# Side-chain swaps in a minibinder against cyclic pyranopterin monophosphate synthase

The target was cyclic pyranopterin monophosphate synthase from Bacillota.

Target sequence: MGLNHFDEDGKAVMVDVTEKSDTLRIAQAKGIIRVNCDVYEAIKRGTSAKGDVLAVAATAGIMAAKKTWELIPMCHQIPIGSCKVDFEKNDERREVTCTCIVRTAGKTGAEMEALTGVIVALLTIYDMCKSMDKFMEITGVELIKKTGGKSGDVINERCINV

Starting minibinder: GKYKIKEIDLESDGKLKIILEDEDGEKVMKVKVKAKKNDDGTITLNMNIPLGPNASELTLPILLKVLKIVLEFILDVIR

Backbone model:
């Protein structure tokens, strides 16, 4: 197995979290897919022959976030308490913004799970719509917020106040 | 169709570029990732995947292989 984390002898290792306490940890990621007019109208109207593209993408993103440890062997499996995938549409730019928020009470953060959720959701939109747009772009994939949750750390304004 | 990862390039600290090409040398997918762990513990991450005209023939296994490489790179940065 090709693993990315190796000690000085070239042996695969995971980060040791044995002595870490379980705490509330929240991670949020976002990303954007830019599409042409045909794809955007199909998403906006929900009339695609392939069903509701955003609903399928949200489901795919949630499933992928839960299985991140299968995709990335060096990631610890974490107890996901909640995973929410949402979309925001921008008519002017023909963009769909995906946000994934993952909450866990565990020994390590959920950054990779949030990122996986966003990226897989956006790739699902691409896969469902690729016959209608040859030049889609996934951009702006960012990790917005990470909290180590011993207190009421605040998710930034863009994620909560909308 | 047959697709190969043509290039995996760490161009500078915290950057990853992946290019997939078809048999004719046409780009079907490009992935650019920039990732940095900031002094305050936050993560700056930017990722672009511009898709070429032949990208509609990409299969899920190829996309997941590329995704695995990207996520492993990000994990190394945020550790």
């Amino acid at each position: 197995m090709g693993l990315n984390h190796f000690d000085e002898d070239g042996k695969a290792v995971m980060v040791d979290v044995t002595e870490k306490s379980d705490t509330l940890r929240i991670a949020q990621a976002k990303g954007i897919i830019r599409v042409n007019c045909d794809v955007y109208e199909a998403i906006k109207r929900g009339t695609s022959a392939k069903g509701d593209v955003l609903a399928v993408a949200a489901t795919a993103g949630i499933m992928a976030a839960k299985k991140t440890w299968e995709l990335i062997p060096m990631c610890h499996q974490i107890p996901i308490g909640s995973c929410k995938v949402d979309f925001e549409k921008n008519d002017e730019r023909r963009e769909v913004t995906c946000t994934c928020i993952v909450r866990t009470a565990g020994k390590t953060g959920a950054e990779m799970e949030a990122l996986t959720g966003v990226i897989v959701a956006l790739l699902t939109i691409y896969d469902m719509c690729k016959s209608m747009d040859k030049f889609m772009e996934i951009t702006g994939v960012e990790l917005i917020k990470k909290t180590g949750g011993k207190s009421g750390d605040v998710i930034n304004e863009r994620c909560i106040n909308v | 169709g047959k697709y190969k990862i043509k290039e995996i390039d760490l161009e500078s600290d915290g950057k990853l570029k992946i290019i997939l090409e078809d048999e004719d040398g046409e780009k079907v997918m490009k992935v650019k990732v920039k990732a940095k762990k900031n002094d305050d513990g936050t993560i700056t991450l930017n990722m672009n995947i511009p898709l070429g005209p032949n990208a509609s023939e990409l299969t899920l296994p190829i996309l997941l292989k590329v995704l695995k490489i990207v996520l492993e790179f990000i994990l190394d940065v945020i550790r």

Every structure here, and every gain, loss or tie, was a computational estimate rather than a measurement.

## 1. L71V

The L71V swap gave a large loss in predicted affinity. The binder's L71, on its helix, had packed against the target's L71, I72, M112 and T116. The variant could not be placed on the target with confidence, so its contacts were unknown. Valine is shorter than leucine and less suited to a helix, and it may have failed to fill this mostly hydrophobic patch. The starting design remained the current lead.

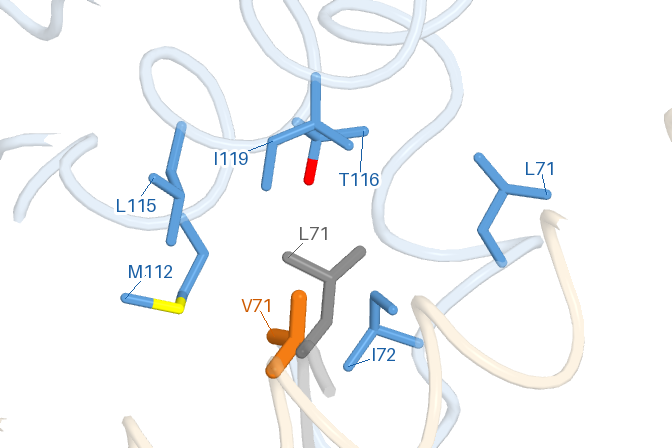
L71V near target L71, I72, M112 and T116, with the old side chain gray, the new one orange and target residues blue. Here and below, any dashes link polar atoms that lie close in one sampled model; the text counts only contacts that most of the models share.

## 2. I43F/N48H/L51D

When I43F/N48H/L51D went into the binder, predicted affinity fell. On the binder's strand, I43 had rested on target L143 and N48 had hydrogen-bonded to target T139. In the following loop, L51 had packed on target Y126 and M136. No reliable model of the new complex emerged. A charged aspartate would suit those hydrophobic neighbours poorly, but any of the swaps could have been responsible.

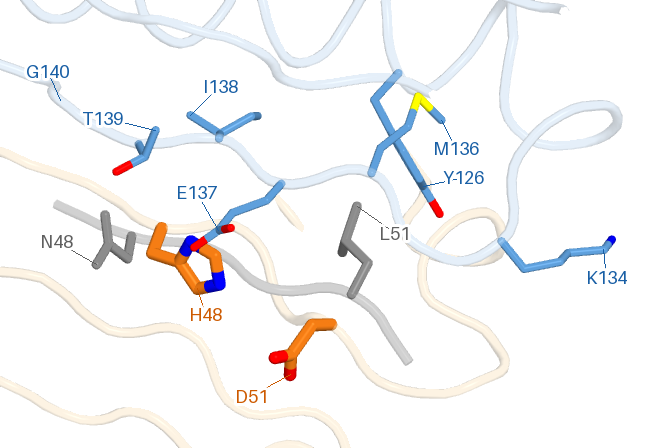
L51D and N48H, laid onto the earlier design's pose, near target Y126, M136 and T139.

## 3. M47F/G52W/L67W

Modelled with the target, M47F/G52W/L67W seemed a weaker binder. F47 kept methionine's packing on target I119 and V141 and its backbone hydrogen bond to G140. W52, like the glycine, only grazed target K134. On the helix, W67 kept target I119, left target L71, and reached L115 and T116, hydrogen-bonding to the latter.

Elsewhere, binder I43, S56 and L71 lost packing on target L143, K130 and M112, respectively. The added bulk may have displaced contacts that already fitted, though no single swap could be blamed.

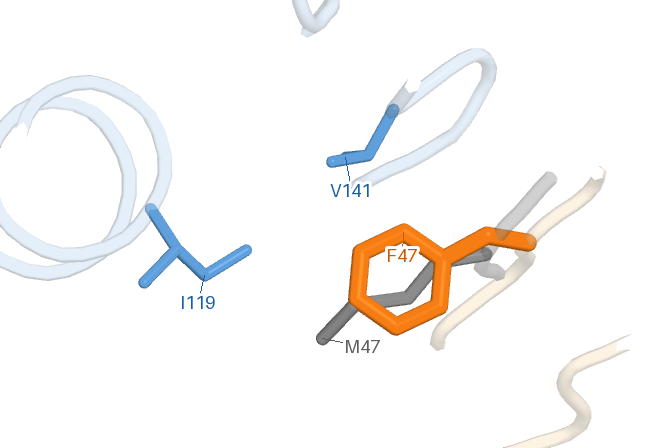
M47F beside target I119 and V141.

## 4. L51I

With L51I in place, the binder was predicted to match the current lead. Isoleucine kept the packing on target Y126 and the backbone hydrogen bond to M136, but no longer packed on M136. Binder T42 picked up target V154, while binder S56 stopped packing on K130. A hydrophobic side chain of the same size apparently served about as well, and the lead was unchanged.

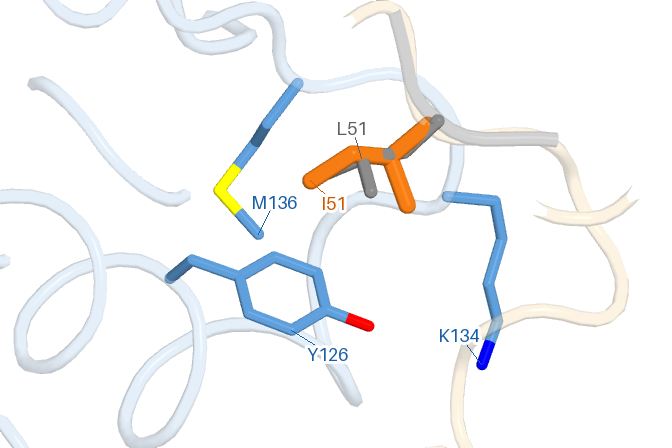
L51I among target Y126, K134 and M136.

## 5. N48I/L60M/D76R

N48I/L60M/D76R brought a large gain in predicted affinity and became the current lead. Position 48 traded its hydrogen bond and packing with target T139 for packing on E137. L60 had made no consistent contact, whereas M60 reached from the binder's helix to target L123 and D127. R76 gave up the aspartate's hydrogen bond to target H5 and found no steady partner. Binder L51, S56 and I78 also lost packing on target M136, K130 and E111, respectively.

Isoleucine favors strands, and the flexible methionine covered additional target surface. Either could have helped, but the swaps were never tested separately.

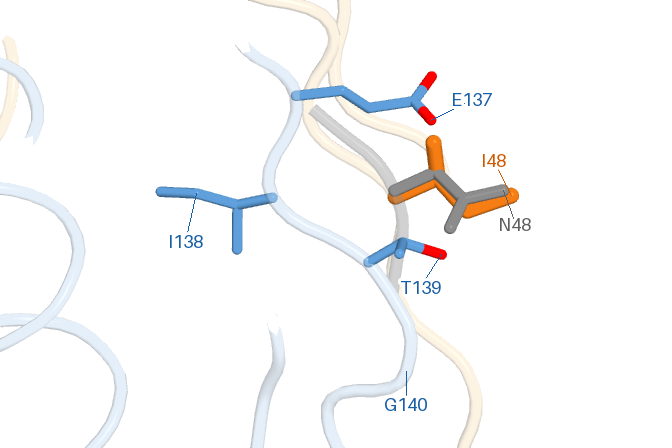
N48I beside the target stretch from E137 to G140.

## 6. L64K

Putting L64K into the new lead lowered predicted affinity. The binder's L64, on the helix, had only brushed target L71 and V120. Lysine still brushed target L71, but binder M60 lost its packing on L123. A charge at the edge of this hydrophobic surface may have been costly, even at a position with so little direct contact.

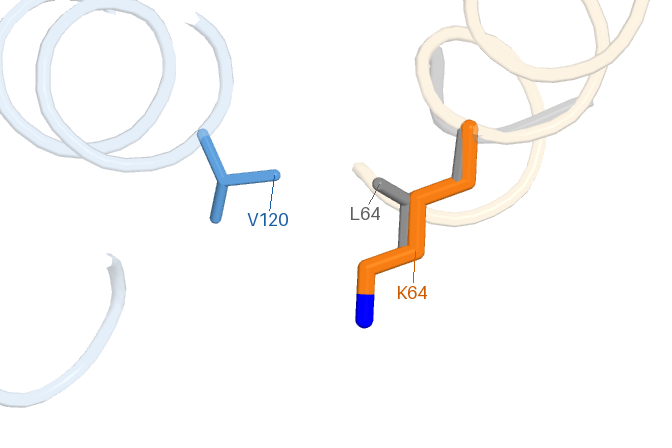
L64K near target V120.

## 7. L51F

The L51F variant, modelled in complex, looked a much stronger binder and became the current lead. Leucine had been packing on target Y126 and I138. Phenylalanine kept both, along with the backbone hydrogen bond to M136, and restored packing on M136. Nearby, binder G52 gained a backbone hydrogen bond to target K134 and S56 packed on that lysine. On the helix, binder I74 gained contact with target L115.

Since isoleucine had merely tied with leucine, the larger, flat ring probably filled this site better and helped seat the loop.

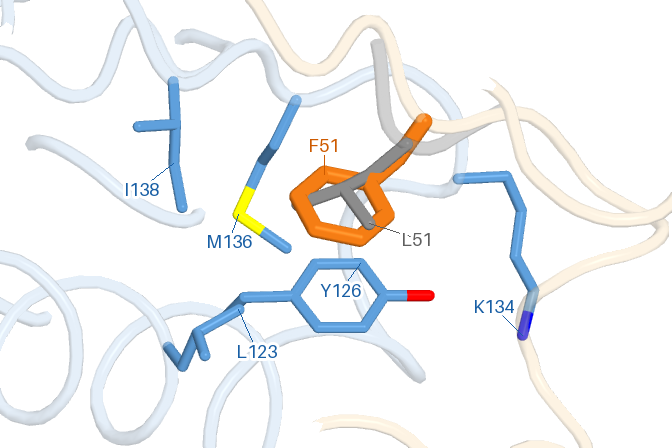
L51F among target L123, Y126, K134, M136 and I138.

## 8. L58F

Carrying L58F, the binder was predicted to underperform the current lead. This loop position hydrogen-bonded to target K130 through its backbone both before and after the swap, and the ring added no packing. Meanwhile, binder P53 and S56 came off target K134, and S56 lost its backbone bond to K130. The extra bulk seemed to disturb the loop without finding a site of its own.

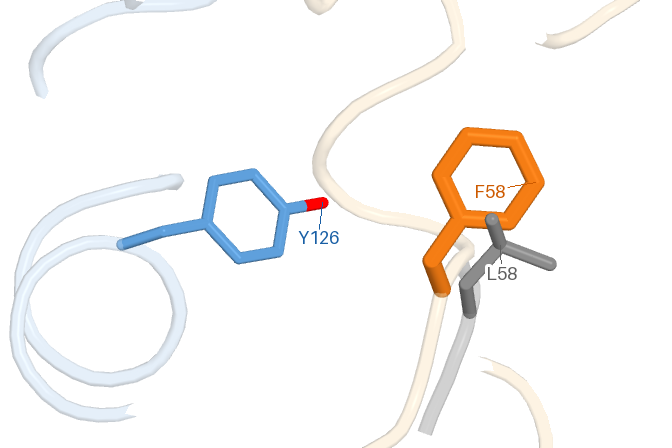
L58F near target Y126.

## 9. E21L

E21L left predicted affinity about level. The position lay on the binder's second strand, and neither glutamate nor leucine made steady contact with the target. The added hydrophobic group evidently had no target surface to cover, and the swap was not kept.

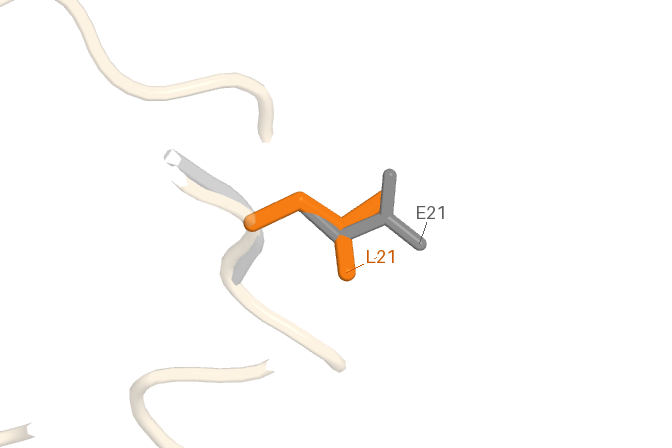
E21L, with no target residue close enough to be drawn.

## 10. P50K/S56A/R79Q

When P50K/S56A/R79Q was introduced, predicted affinity held. P50 had only skimmed target M136 and E137, while K50 packed on the oppositely charged E137. A56 kept the backbone bond to target K130 but lost serine's packing on K134. At the binder's tip, R79 had grazed target N4, whereas Q79 hydrogen-bonded to N4 and H5.

Binder M47 gained a backbone bond to target V141, but I48 lost E137, and F51 lost both its packing and its bond with M136. Gains and losses may have cancelled, and the lead stood.

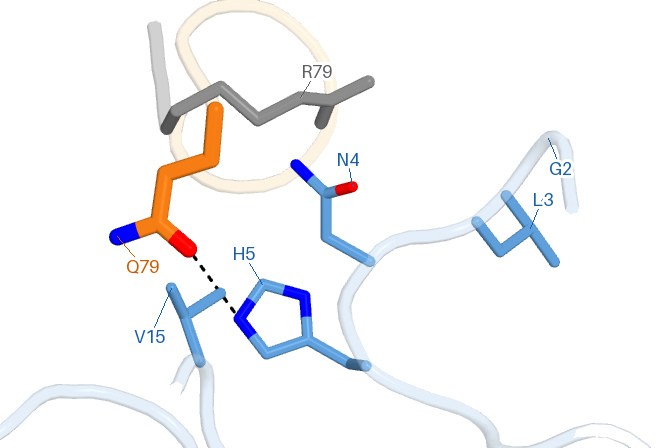
R79Q near target N4, H5 and V15.

## 11. V77N

In the modelled complex, V77N seemed no different as a binder. Neither valine nor asparagine, near the end of the binder's helix, touched the target consistently. Binder I74 lost packing on target L115 and I78 on M112, which suggested some slack at this end of the helix. The swap was not carried forward.

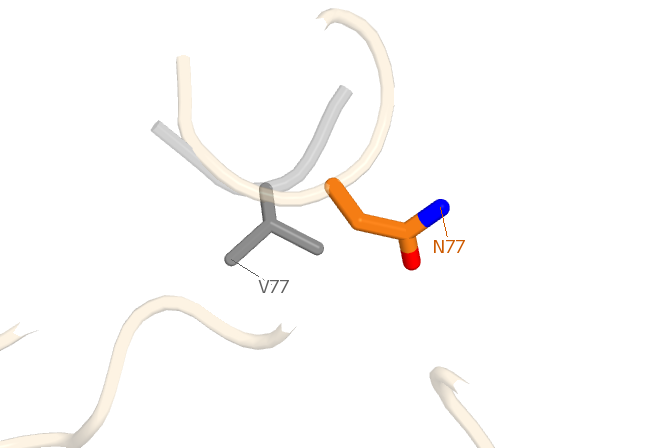
V77N, with no target residue within drawing range.

## 12. I43V/L45I/M47R

With I43V/L45I/M47R in place, the binder was predicted to fall far behind the current lead. V43 exchanged packing on target L143 for a backbone bond to it. I45 left target L115 and E142 to pack on and backbone-bond with V141. R47 abandoned methionine's hydrophobic partners, target I119 and V141, for E137. Binder P50 gained target Y126, but I48 lost E137, and I49 lost both its packing and its backbone bond with I138.

The strand appeared to have shifted along the target. Arginine's charge may have driven it out of a hydrophobic site, although the other swaps could have contributed.

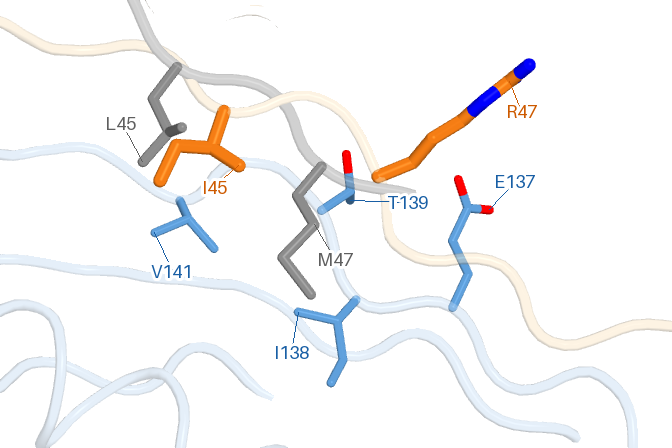
L45I and M47R near target E137, I138, T139 and V141, with the old binder laid onto the new pose.

## 13. K68R

K68R came out even in predicted affinity. Lysine and arginine both packed from the binder's helix onto target L71. Each has a long hydrocarbon stem ending in a positive charge, and the stem probably supplied the contact in both cases. The lead kept its lysine.

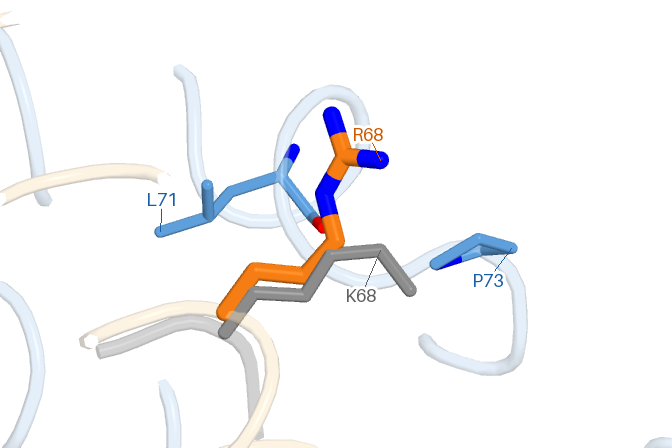
K68R beside target L71 and P73.

## 14. F51P/P53K/L75A

Once F51P/P53K/L75A was put into the binder, predicted affinity dropped sharply. P51 lay against target F135 and E137 instead of Y126, M136 and I138. It also lost the backbone bond to M136, which proline has no amide hydrogen to donate. K53 lost the original proline's packing on target K134 and F135. On the helix, A75 kept target M112 but no longer reached H5, M74 or C75.

Binder G52, A55 and S56 lost their backbone bonds to the target too. New packing by binder L67 on target L123, and by binder E72 on target P73, did not compensate. Both loop and helix had lost contacts, so the cost could not be assigned to one swap.

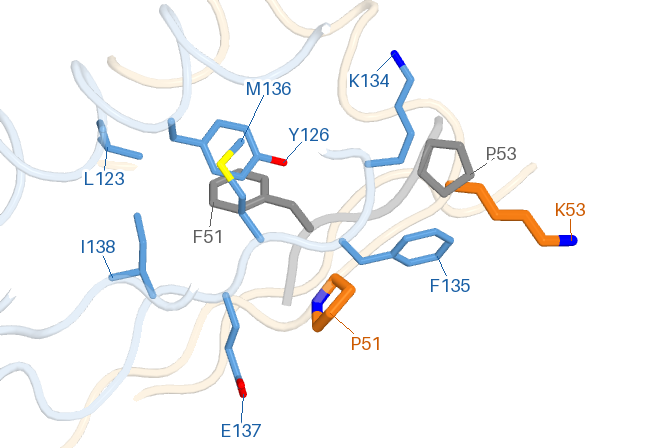
F51P and P53K near target Y126, K134, F135, M136 and I138.

## 15. L63V

Modelled against the target, L63V appeared a much weaker binder. The binder's L63 had spanned target L123 and Y126 from the helix, but valine reached only L123. Binder M60 lost L123, and G52 and S56 lost their contacts with target K134. Since binder F51 also packed on Y126, leucine's reach probably completed a hydrophobic cluster that held helix and loop together on the target.

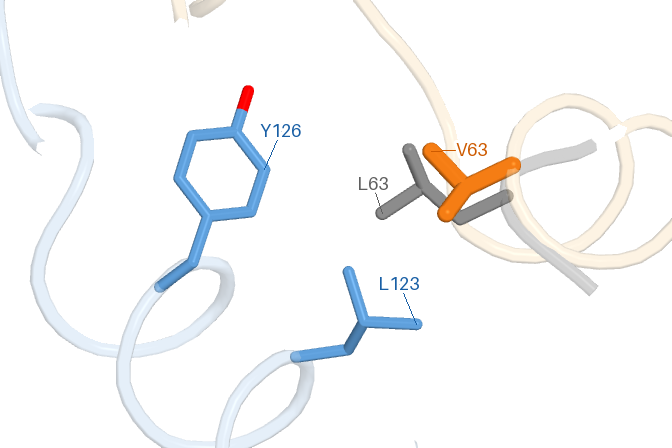
L63V beside target L123 and Y126.

## 16. L67A

With L67A, the binder was predicted to keep pace with the current lead, which was retained. Leucine had packed on target L71 and I119, while alanine made only glancing contact with I119 and L123. Binder P53 lost target K134 and M60 lost T124. However, the binder's L71, a helical turn away, gained packing on target L115 and I119. That neighbour may have made up for the missing side chain, helped by alanine's preference for helices.

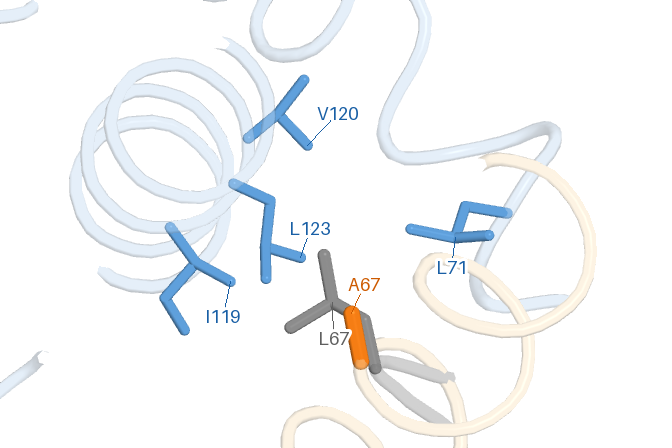
L67A among target L71, I119, V120 and L123.

## 17. I43M/I49F/G52D

I43M/I49F/G52D produced a large loss in predicted affinity. M43 only brushed target L143, where isoleucine had packed. F49 kept isoleucine's packing and backbone bond with target I138. D52 lost glycine's backbone bond to target K134, despite having a complementary charge, and binder I78 lost target M112.

Glycine may have allowed a loop shape that aspartate could not, or the ring at 49 may have been crowded. These modest contact changes did not fully explain so large a loss.

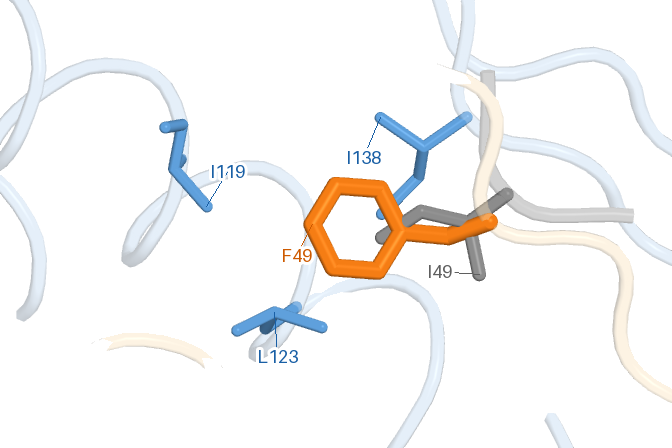
I49F near target I119, L123 and I138.

## 18. A55Y

When A55Y went into the binder's loop, predicted affinity declined. Alanine had hydrogen-bonded through its backbone to target Y126. Tyrosine lost that bond and packed on target K130, S131 and K134, while binder L58 gained packing on Y126. Binder G52 and S56, however, lost their backbone bonds to K134 and K130, and S56 stopped packing on K134. As with L58F, a ring seemed to push the loop out of its hydrogen-bonding arrangement.

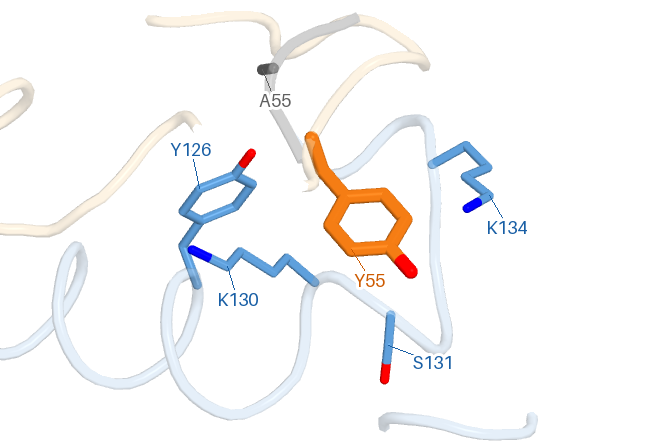
A55Y among target Y126, K130, S131 and K134.

## What the target wants from a binder

The best design came from design 7 and carried N48I/L51F/L60M/D76R. It was predicted to bind far better than the starting sequence, with a confidently modelled interface.

Final sequence: GKYKIKEIDLESDGKLKIILEDEDGEKVMKVKVKAKKNDDGTITLNMIIPFGPNASELTMPILLKVLKIVLEFILRVIR

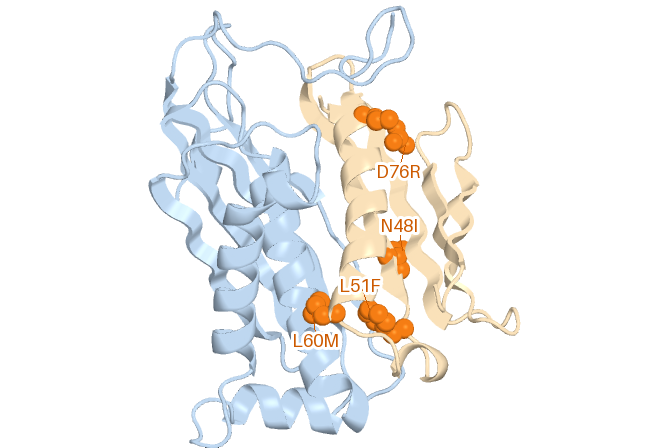
The final complex, with the target pale blue, the binder pale orange and side chains that differ from the start shown as orange spheres.

The predictions favored a hydrophobic strand and helix joined by a closely fitted loop. The clearest preferences were for phenylalanine at binder position 51, against target Y126, M136 and I138, and for leucine at 63 and 71. Those leucines covered target L123 and Y126, and target I72, M112 and T116, respectively, and valine was a poor substitute for either.

Along the strand, binder I43, L45, M47 and I49 covered target L143, L115, I119, V141 and I138. On the helix, binder M60 reached target L123, and L75 lay against H5, M74, C75 and M112. Hydrophobic residues looked appropriate at all these positions, though they had only been changed in groups. The same caution applied to keeping G52 and P53, and to the benefit of I48 and R76. Binder positions 21, 67, 68 and 77 tolerated the single swaps tried there.

The predictions argued against aromatic bulk at binder positions 55 and 58, where the loop's backbone bonded to target Y126 and K130. They also disfavored lysine at 64 and, less certainly, charge at 47 or 51 and proline at 51. Above all, they favored filling the target's hydrophobic sites while leaving the strand's pairing and the loop's backbone bonds intact.